# Substitutions in an antibody Fv against a Bacillota helix-turn-helix domain protein

Target, a helix-turn-helix domain protein from Bacillota: MVHQNVERIRRAKGITKTHLAKILGLSLQGYRHITCGQVRLDVERLQIIANVLDVEPGIFFDDKLTDSVIKSMNQSKTA

Starting Fv, numbered sequentially along each chain: VH: QVQLVQSGAEVKKPGASVKVSCKASGYIFTSSSMHWVRQAPGQGLEWIGKIRAYNGDTHFNQKFEDRATLTVDRSTSTVYMELSSLRSEDTAVYYCAKGSLPRLDYWGQGTTVTVSS VL: DIQMTQSPSSLSASVGDRVTITCRTSGNIDKELAWYQQKPGKAPKLLIYNADTLEDAVPSRFSGSGSGTDYTLTISSLQPEDFATYYCQHYDDTSYTFGGGTKVEIK

In silico complex, binder last:
Amino acid sequence: MVHQNVERIRRAKGITKTHLAKILGLSLQGYRHITCGQVRLDVERLQIIANVLDVEPGIFFDDKLTDSVIKSMNQSKTA
Amino acid sequence: QVQLVQSGAEVKKPGASVKVSCKASGYIFTSSSMHWVRQAPGQGLEWIGKIRAYNGDTHFNQKFEDRATLTVDRSTSTVYMELSSLRSEDTAVYYCAKGSLPRLDYWGQGTTVTVSS
Amino acid sequence: DIQMTQSPSSLSASVGDRVTITCRTSGNIDKELAWYQQKPGKAPKLLIYNADTLEDAVPSRFSGSGSGTDYTLTISSLQPEDFATYYCQHYDDTSYTFGGGTKVEIK
């Protein structure tokens, strides 16, 4: 799912949830509600996330593309 | 395997321009930015700027804003760096590097640019 | 515009020594800092990012620490292949800045 792939790429790139929440104008809990699927991720927020994570937005829609991005990074381990 | 291959060495006169290419392979090209970093002989690393592969957005070190141009050809996964109005102090090795935020995790082999009269 | 002051500019050490290199910043960078190793004639190699996260395949003798404006790279037991120049680098969304470098030489 898109919200899961957002979190996968965020972790791989080392960007904090707090940083993304701040850019989106959300509390950390507001951000967590989106990434866990309780709140719908709208297109405008997805575009902001794609810009911050420096990826083409279409990548989040494809589990295989998301996998490839993560594999191409030297550090596939995430905290 | 991620690979960045740069164009060959260049010798230029003061006042000329140089264009260096960086061809990327082994990763999703639109999932990152390409950075350019230079190193003058016996000196440290100096960041020139970056270009977002997806849409061509650029950011530059203020020192280079007036002289540097970055472009991208997504069909060939190639980034170009052009530096104009060359001076002798622009003599350096120029590197491209893949920006996997927040870090530069893969680097090209470097391109030596020599500016001499 | 964050300025980076790396120290020392050079040091001499023996194999087995513990080596510490520091990087001080003009403002709080919240651990947005990487360390690179460069050997003569080669491109830099990433060692550490986010101040203390070891890049994959980098030996565990390398470690990073620090917060705010003060950051440290430590080599716990220097090996022959570790004689190189080391750079810290601050990054944010639009700007990347390298420290002046520290040359680690054999004594």
């Amino acid at each position: 799912m898109v919200h899961q792939n957002v979190e996968r790429i965020r972790r791989a790139k080392g960007i904090t949830k707090t940083h993304l929440a701040k850019i989106l104008g959300l509390s950390l809990q507001g951000y967590r509600h989106i990434t866990c699927g309780q709140v719908r991720l709208d297109v405008e927020r997805l575009q902001i996330i794609a810009n911050v994570l420096d990826v083409e937005p279409g990548i989040f829609f494809d589990d295989k593309l998301t996998d490839s991005v993560i594999k191409s990074m030297n550090q596939s381990k995430t905290a | 395997q991620v690979q960045l291959v740069q164009s060959g060495a260049e010798v230029k006169k003061p006042g000329a321009s140089v264009k260096v290419s960086c061809k990327a392979s082994g990763y999703i090209f639109t999932s990152s930015s390409m950075h350019w970093v230079r190193q003058a002989p016996g000196q440290g690393l100096e960041w020139i700027g970056k270009i977002r592969a997806y849409n061509g957005d650029t950011h530059f070190n203020q020192k280079f804003e007036d002289r540097a141009t970055l472009t991208v050809d997504r069909s060939t996964s190639t980034v170009y760096m052009e530096l104009s109005s060359l001076r002798s102090e622009d003599t350096a090795v120029y590197y491209c590097a893949k920006g996997s935020l927040p870090r530069l995790d893969y680097w090209g082999q470097g391109t030596t640019v020599t500016v001499s009269s | 515009d964050i300025q980076m002051t790396q120290s020392p500019s050079s040091l001499s050490a023996s194999v087995g020594d513990r080596v510490t290199i520091t990087c001080r910043t003009s403002g709080n960078i919240d651990k947005e800092l990487a360390w690179y190793q460069q050997k003569p004639g080669k491109a830099p190699k990433l060692l550490i990012y986010n101040a203390d996260t070891l890049e994959d395949a980098v030996p565990s003798r390398f470690s990073g620490s620090g917060s705010g404006t003060d950051y440290t790279l430590t080599i716990s037991s220097l090996q022959p292949e570790d004689f190189a120049t080391y750079y810290c680098q601050h990054y944010d969304d639009t700007s990347y800045t390298f420290g002046g470098g520290t040359k680690v030489e054999i004594k």

None of these antibodies was made or assayed; all structures and effects on binding are predictions.

## Heavy-chain Y54V, S100P, D105N and Y106R

Heavy-chain Y54 lay against target E56 and P57, and S100 against target M73, while D105 and Y106 grazed target M73 and S72, respectively. Substituting all four was predicted to be strongly deleterious. No reliable pose emerged, so the cause was unclear, although lost aromatic packing or a proline-constrained CDR-H3 may have contributed.

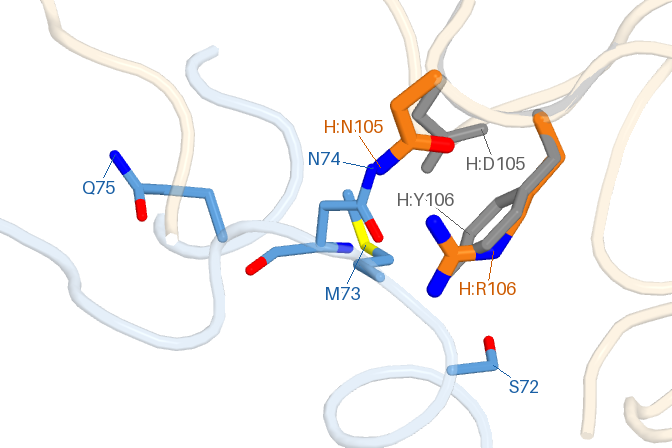
Heavy-chain Y106R and D105N overlaid on the earlier pose near target S72 and M73, with old side chains gray, new ones orange and target residues blue. In every panel, a dashed line is a polar contact in that particular model; the text follows the consensus of the predictions, so the two can differ.

## Heavy-chain Y27W

Heavy-chain Y27, in CDR-H1, made marginal contact with target S72. Y27W was predicted to impair binding, and the starting design remained the running best. The larger ring still only brushed S72, so the contacts did not explain the decline.

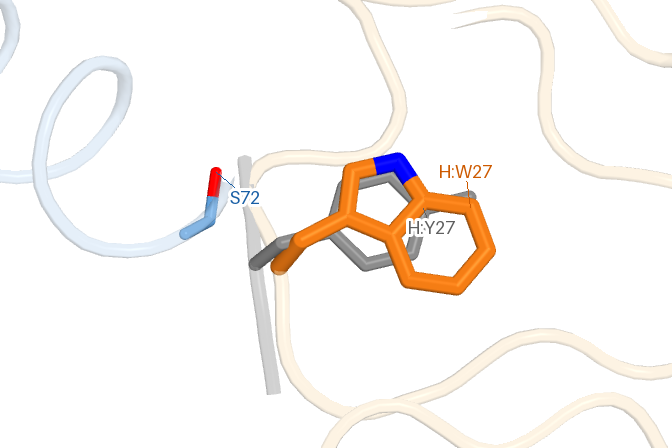
Heavy-chain Y27W beside target S72.

## Heavy-chain G26P, T30N, R103Y and D105S

Heavy-chain T30 hydrogen-bonded to target E56, and R103 to the backbone of target A12; G26 and D105 skimmed target S72 and M73. These substitutions were predicted to impair binding severely. The complex could not be modelled with confidence, leaving disruption of those hydrogen bonds as one possible cause.

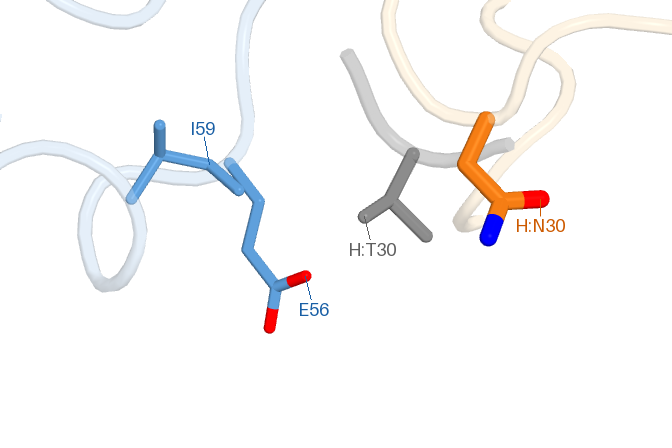
Heavy-chain T30N with target E56 and I59.

## Heavy-chain P102Y, D105L and Y106T with light-chain D56Y

Heavy-chain P102 rested on target G14. Heavy-chain D105 and Y106 lightly touched target M73 and S72, as light-chain D56 did target N74 and K77. The combination was predicted to be deleterious. Heavy-chain Y102 packed against target I15 and hydrogen-bonded to H19, and heavy-chain L105 met target M73, but heavy-chain I28 lost target V69. The new contacts perhaps came at the expense of fit elsewhere.

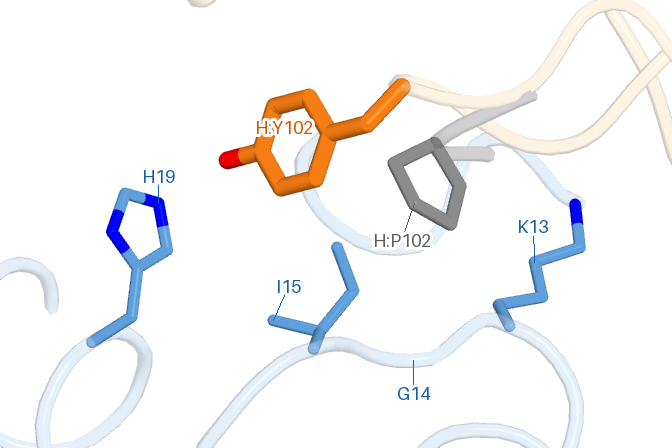
Heavy-chain P102Y with target G14, I15 and H19.

## Heavy-chain S100G

Heavy-chain S100, in CDR-H3, packed against target M73. S100G was predicted to improve binding, and this design became the running best. The glycine only grazed target D54, while light-chain D56 gained packing against target K77. Removing the side chain may have let the loop settle more comfortably against the target.

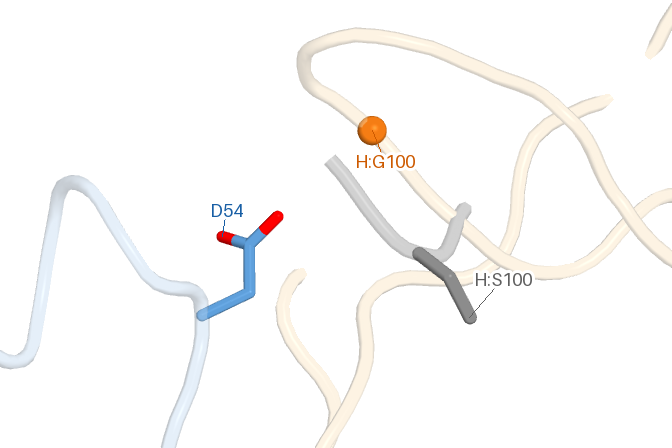
Heavy-chain S100G near target D54, with the old binder overlaid on the new pose.

## Heavy-chain P102V and R103M with light-chain D93I and Y96F

Heavy-chain P102 sat on target G14, and R103 hydrogen-bonded to the target backbone at A12 and K13, though near the like-charged K77. Light-chain D93 hydrogen-bonded to target H19; light-chain Y96 had no stable contact. A strongly deleterious effect was predicted. Heavy-chain V102 kept the G14 contact and light-chain I93 reached target I23 and V52, but heavy-chain M103 disengaged. Methionine cannot donate arginine's side-chain hydrogen bonds, which plausibly contributed.

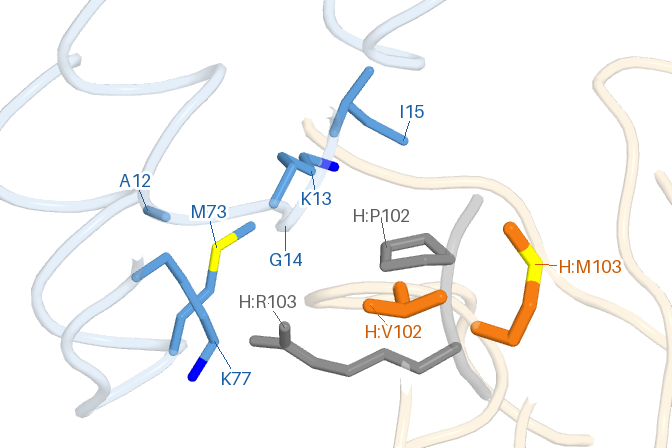
Heavy-chain R103M and P102V with target A12, K13, G14 and K77.

## Heavy-chain N55D

Heavy-chain N55, in CDR-H2, just reached target N51. N55D was predicted to be beneficial and was carried forward. The aspartate remained peripheral, but heavy-chain R52 gained a hydrogen bond to target N51 and exchanged its salt bridge with target D54 for packing. The added negative charge may have acted indirectly by repositioning this arginine.

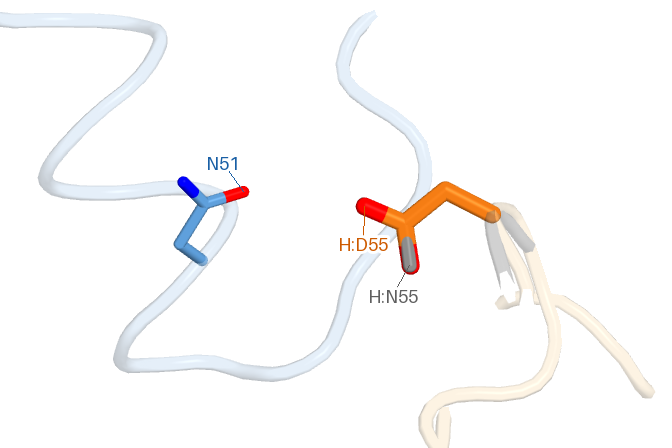
Heavy-chain N55D beside target N51.

## Heavy-chain Y27W, A53P, D55N and L101G

In the running best, heavy-chain L101 packed against target I15 and H19. Heavy-chain Y27 and D55 brushed target S72 and N51, and A53 made no consistent contact. Together, the substitutions were predicted to improve binding, giving a new running best.

None of the new residues made more than slight contact. However, heavy-chain K50 and R52 formed salt bridges with target D54, and heavy-chain framework R74 formed one with target E56. Heavy-chain I28 lost target S68 and V69, and R52 lost a hydrogen bond to target N51. Altered loop shapes may have improved charge pairing. No single substitution could be credited, particularly as Y27W alone had been unfavorable and D55N reversed an earlier gain.

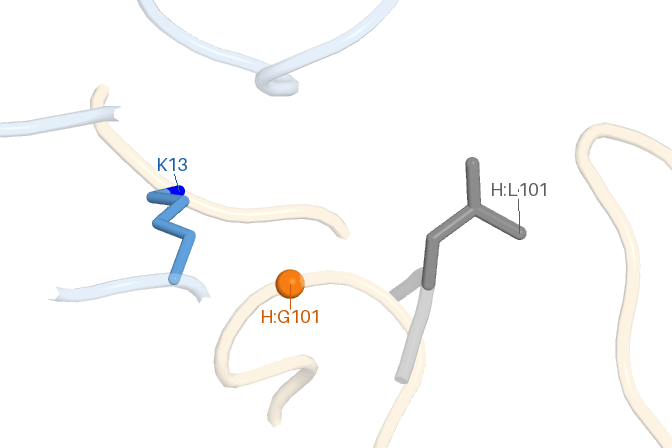
Heavy-chain L101G near target K13, with the old binder overlaid on the new pose.

## Heavy-chain Y106G

Heavy-chain Y106 now hydrogen-bonded to the backbone of target Q75 and leaned on K77. Y106G was predicted to be neutral and was not retained. Those contacts vanished, as did the heavy-chain V2 bond to target Q75 and the light-chain E55 salt bridge to target K77. This suggested that the target's C-terminal tail contributed little.

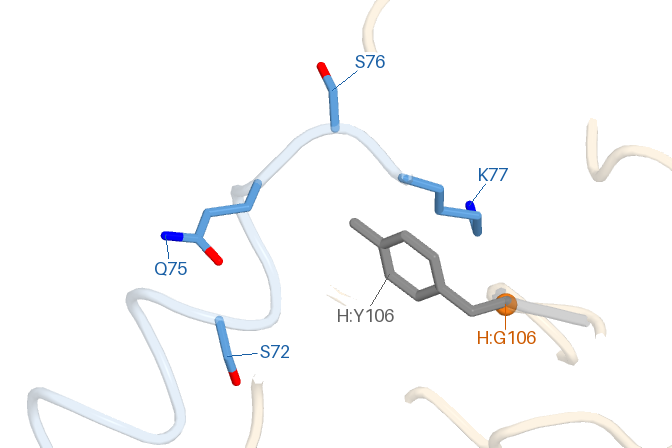
Heavy-chain Y106G with target Q75 and K77.

## Light-chain D93K

Light-chain D93, in CDR-L3, by now only skimmed target V52. Reversing its charge was predicted to leave binding essentially unchanged, and the running best stood. The lysine found no lasting partner, consistent with a tolerant position at the interface edge.

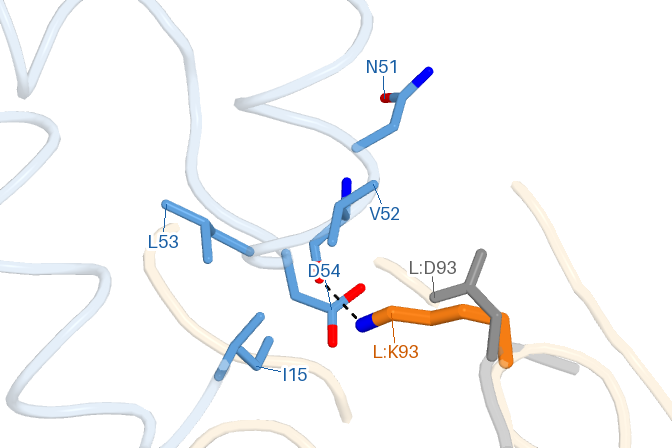
Light-chain D93K near target V52.

## Light-chain D93I

The same light-chain aspartate, in glancing contact with target V52, was changed to isoleucine. The predicted effect was neutral, so aspartate stayed. Isoleucine packed against target I23 and V52, but this added hydrophobic contact apparently brought no net benefit.

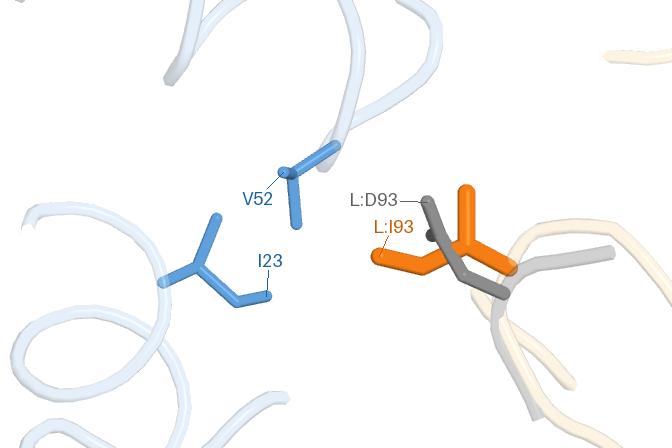
Light-chain D93I with target I23 and V52.

## Heavy-chain G26R, Y54K and G101P with light-chain Y49V

Heavy-chain Y54 hydrogen-bonded to target Q47 and N51 and covered V55, E56 and P57. The other contacts were faint: heavy-chain G26 with target S72 and Q75, heavy-chain G101 with target K13, D54 and M73, and light-chain Y49 with target G14. This design was predicted to impair binding greatly and yielded no dependable pose. Lysine may have been a poor replacement for the flat ring, and proline may have strained CDR-H3.

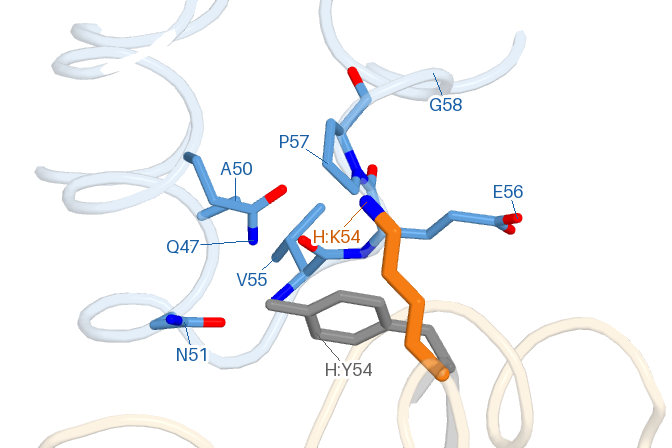
Heavy-chain Y54K overlaid on the earlier pose near target Q47, N51 and P57.

## Heavy-chain Y54I, G100A and R103K with light-chain D56G

Heavy-chain Y54 spanned target Q47, N51 and V55 to P57, while heavy-chain R103 bound the target backbone at A12 and K13. Heavy-chain G100 grazed target K13 and M73, and light-chain D56 target M73 and N74. The set was predicted to be highly deleterious. With the pose uncertain, loss of the tyrosine hydroxyl or the arginine's branched hydrogen-bonding group remained only a tentative explanation.

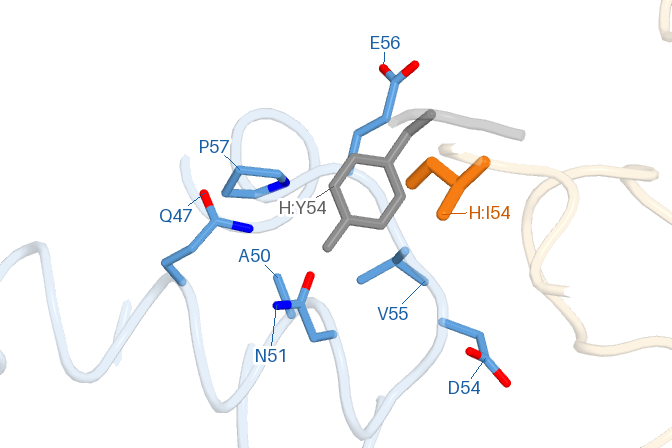
Heavy-chain Y54I with target Q47, N51 and P57.

## Heavy-chain R52Q, N55S and P102L with light-chain E55A

Heavy-chain R52 paired with target D54 and bound the backbone of target N51, a residue that heavy-chain N55 brushed. Heavy-chain P102 contacted target I15, and light-chain E55 formed a salt bridge with target K77. The substitutions were predicted to impair binding sharply. Heavy-chain Q52 hydrogen-bonded to target D54 and L102 retained target I15, but both salt bridges to D54 disappeared, along with that to K77 and the heavy-chain Y54 bond to target Q47. New contacts with target S72 and N74 probably could not offset the lost charge pairing.

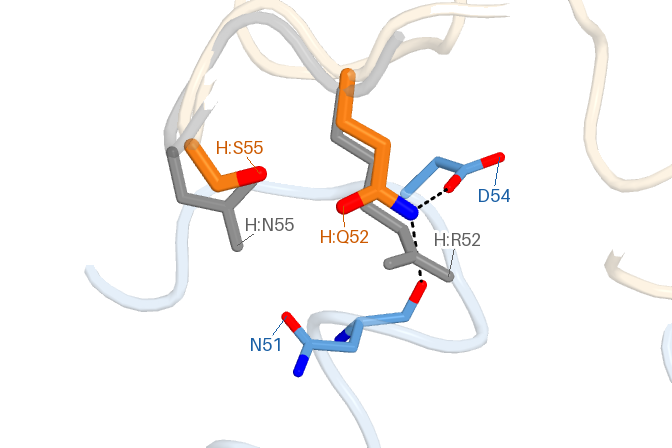
Heavy-chain R52Q and N55S with target N51 and D54.

## Heavy-chain S31M, S33N, R52T and Y54R

Heavy-chain S31 contacted target K13 and V69, heavy-chain S33 and R52 held target D54, and heavy-chain Y54 lay across target V55 to P57. Replacing them was predicted to be severely deleterious. No trustworthy pose was obtained; larger residues may have crowded the serine sites just as a salt bridge and aromatic packing were removed.

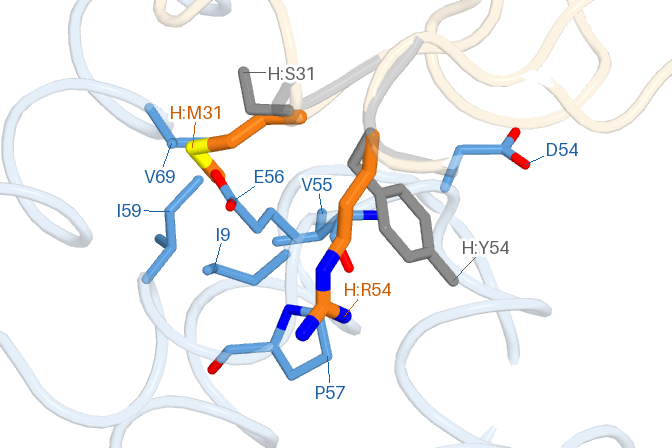
Heavy-chain Y54R and S31M overlaid on the earlier pose near target E56, P57 and V69.

## The final design and what the predictions favored

The overall best design carried heavy-chain Y27W, A53P, S100G and L101G. It had a confidently modelled interface and was predicted to bind far better than the starting Fv.

Final sequence: VH: QVQLVQSGAEVKKPGASVKVSCKASGWIFTSSSMHWVRQAPGQGLEWIGKIRPYNGDTHFNQKFEDRATLTVDRSTSTVYMELSSLRSEDTAVYYCAKGGGPRLDYWGQGTTVTVSS VL: DIQMTQSPSSLSASVGDRVTITCRTSGNIDKELAWYQQKPGKAPKLLIYNADTLEDAVPSRFSGSGSGTDYTLTISSLQPEDFATYYCQHYDDTSYTFGGGTKVEIK

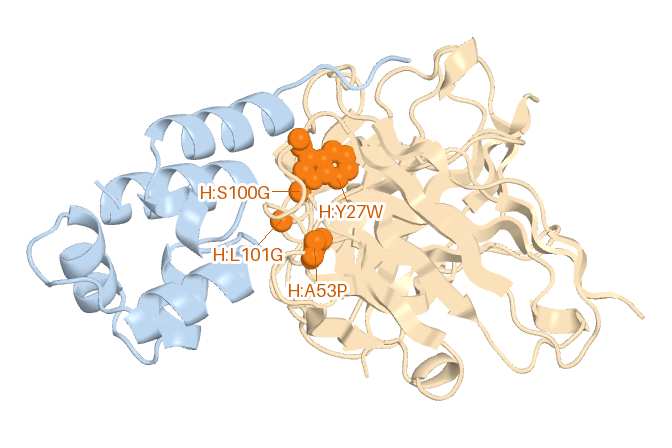
The final complex, with the target pale blue, the binder pale orange and side chains differing from the start as orange spheres.

The predictions favored an interface centered on the target loop from D54 to E56. Heavy-chain T30 and S32 paired with its backbone, the small hydroxyl side chains of T30 and S33 supplied hydrogen bonds, and positively charged K50, R52 and R74 met its acidic residues. On either side, the models favored heavy-chain Y54, an aromatic ring that can also hydrogen-bond, and heavy-chain R103, a donor to the target backbone at A12 and K13. Glycine suited heavy-chain position 100 and, less certainly, 101.

The predictions argued against replacing heavy-chain R52, Y54 or R103, or placing proline at 100 or 101, although these changes were only examined alongside others. They gave little reason to pursue contacts through heavy-chain position 106 or light-chain position 93.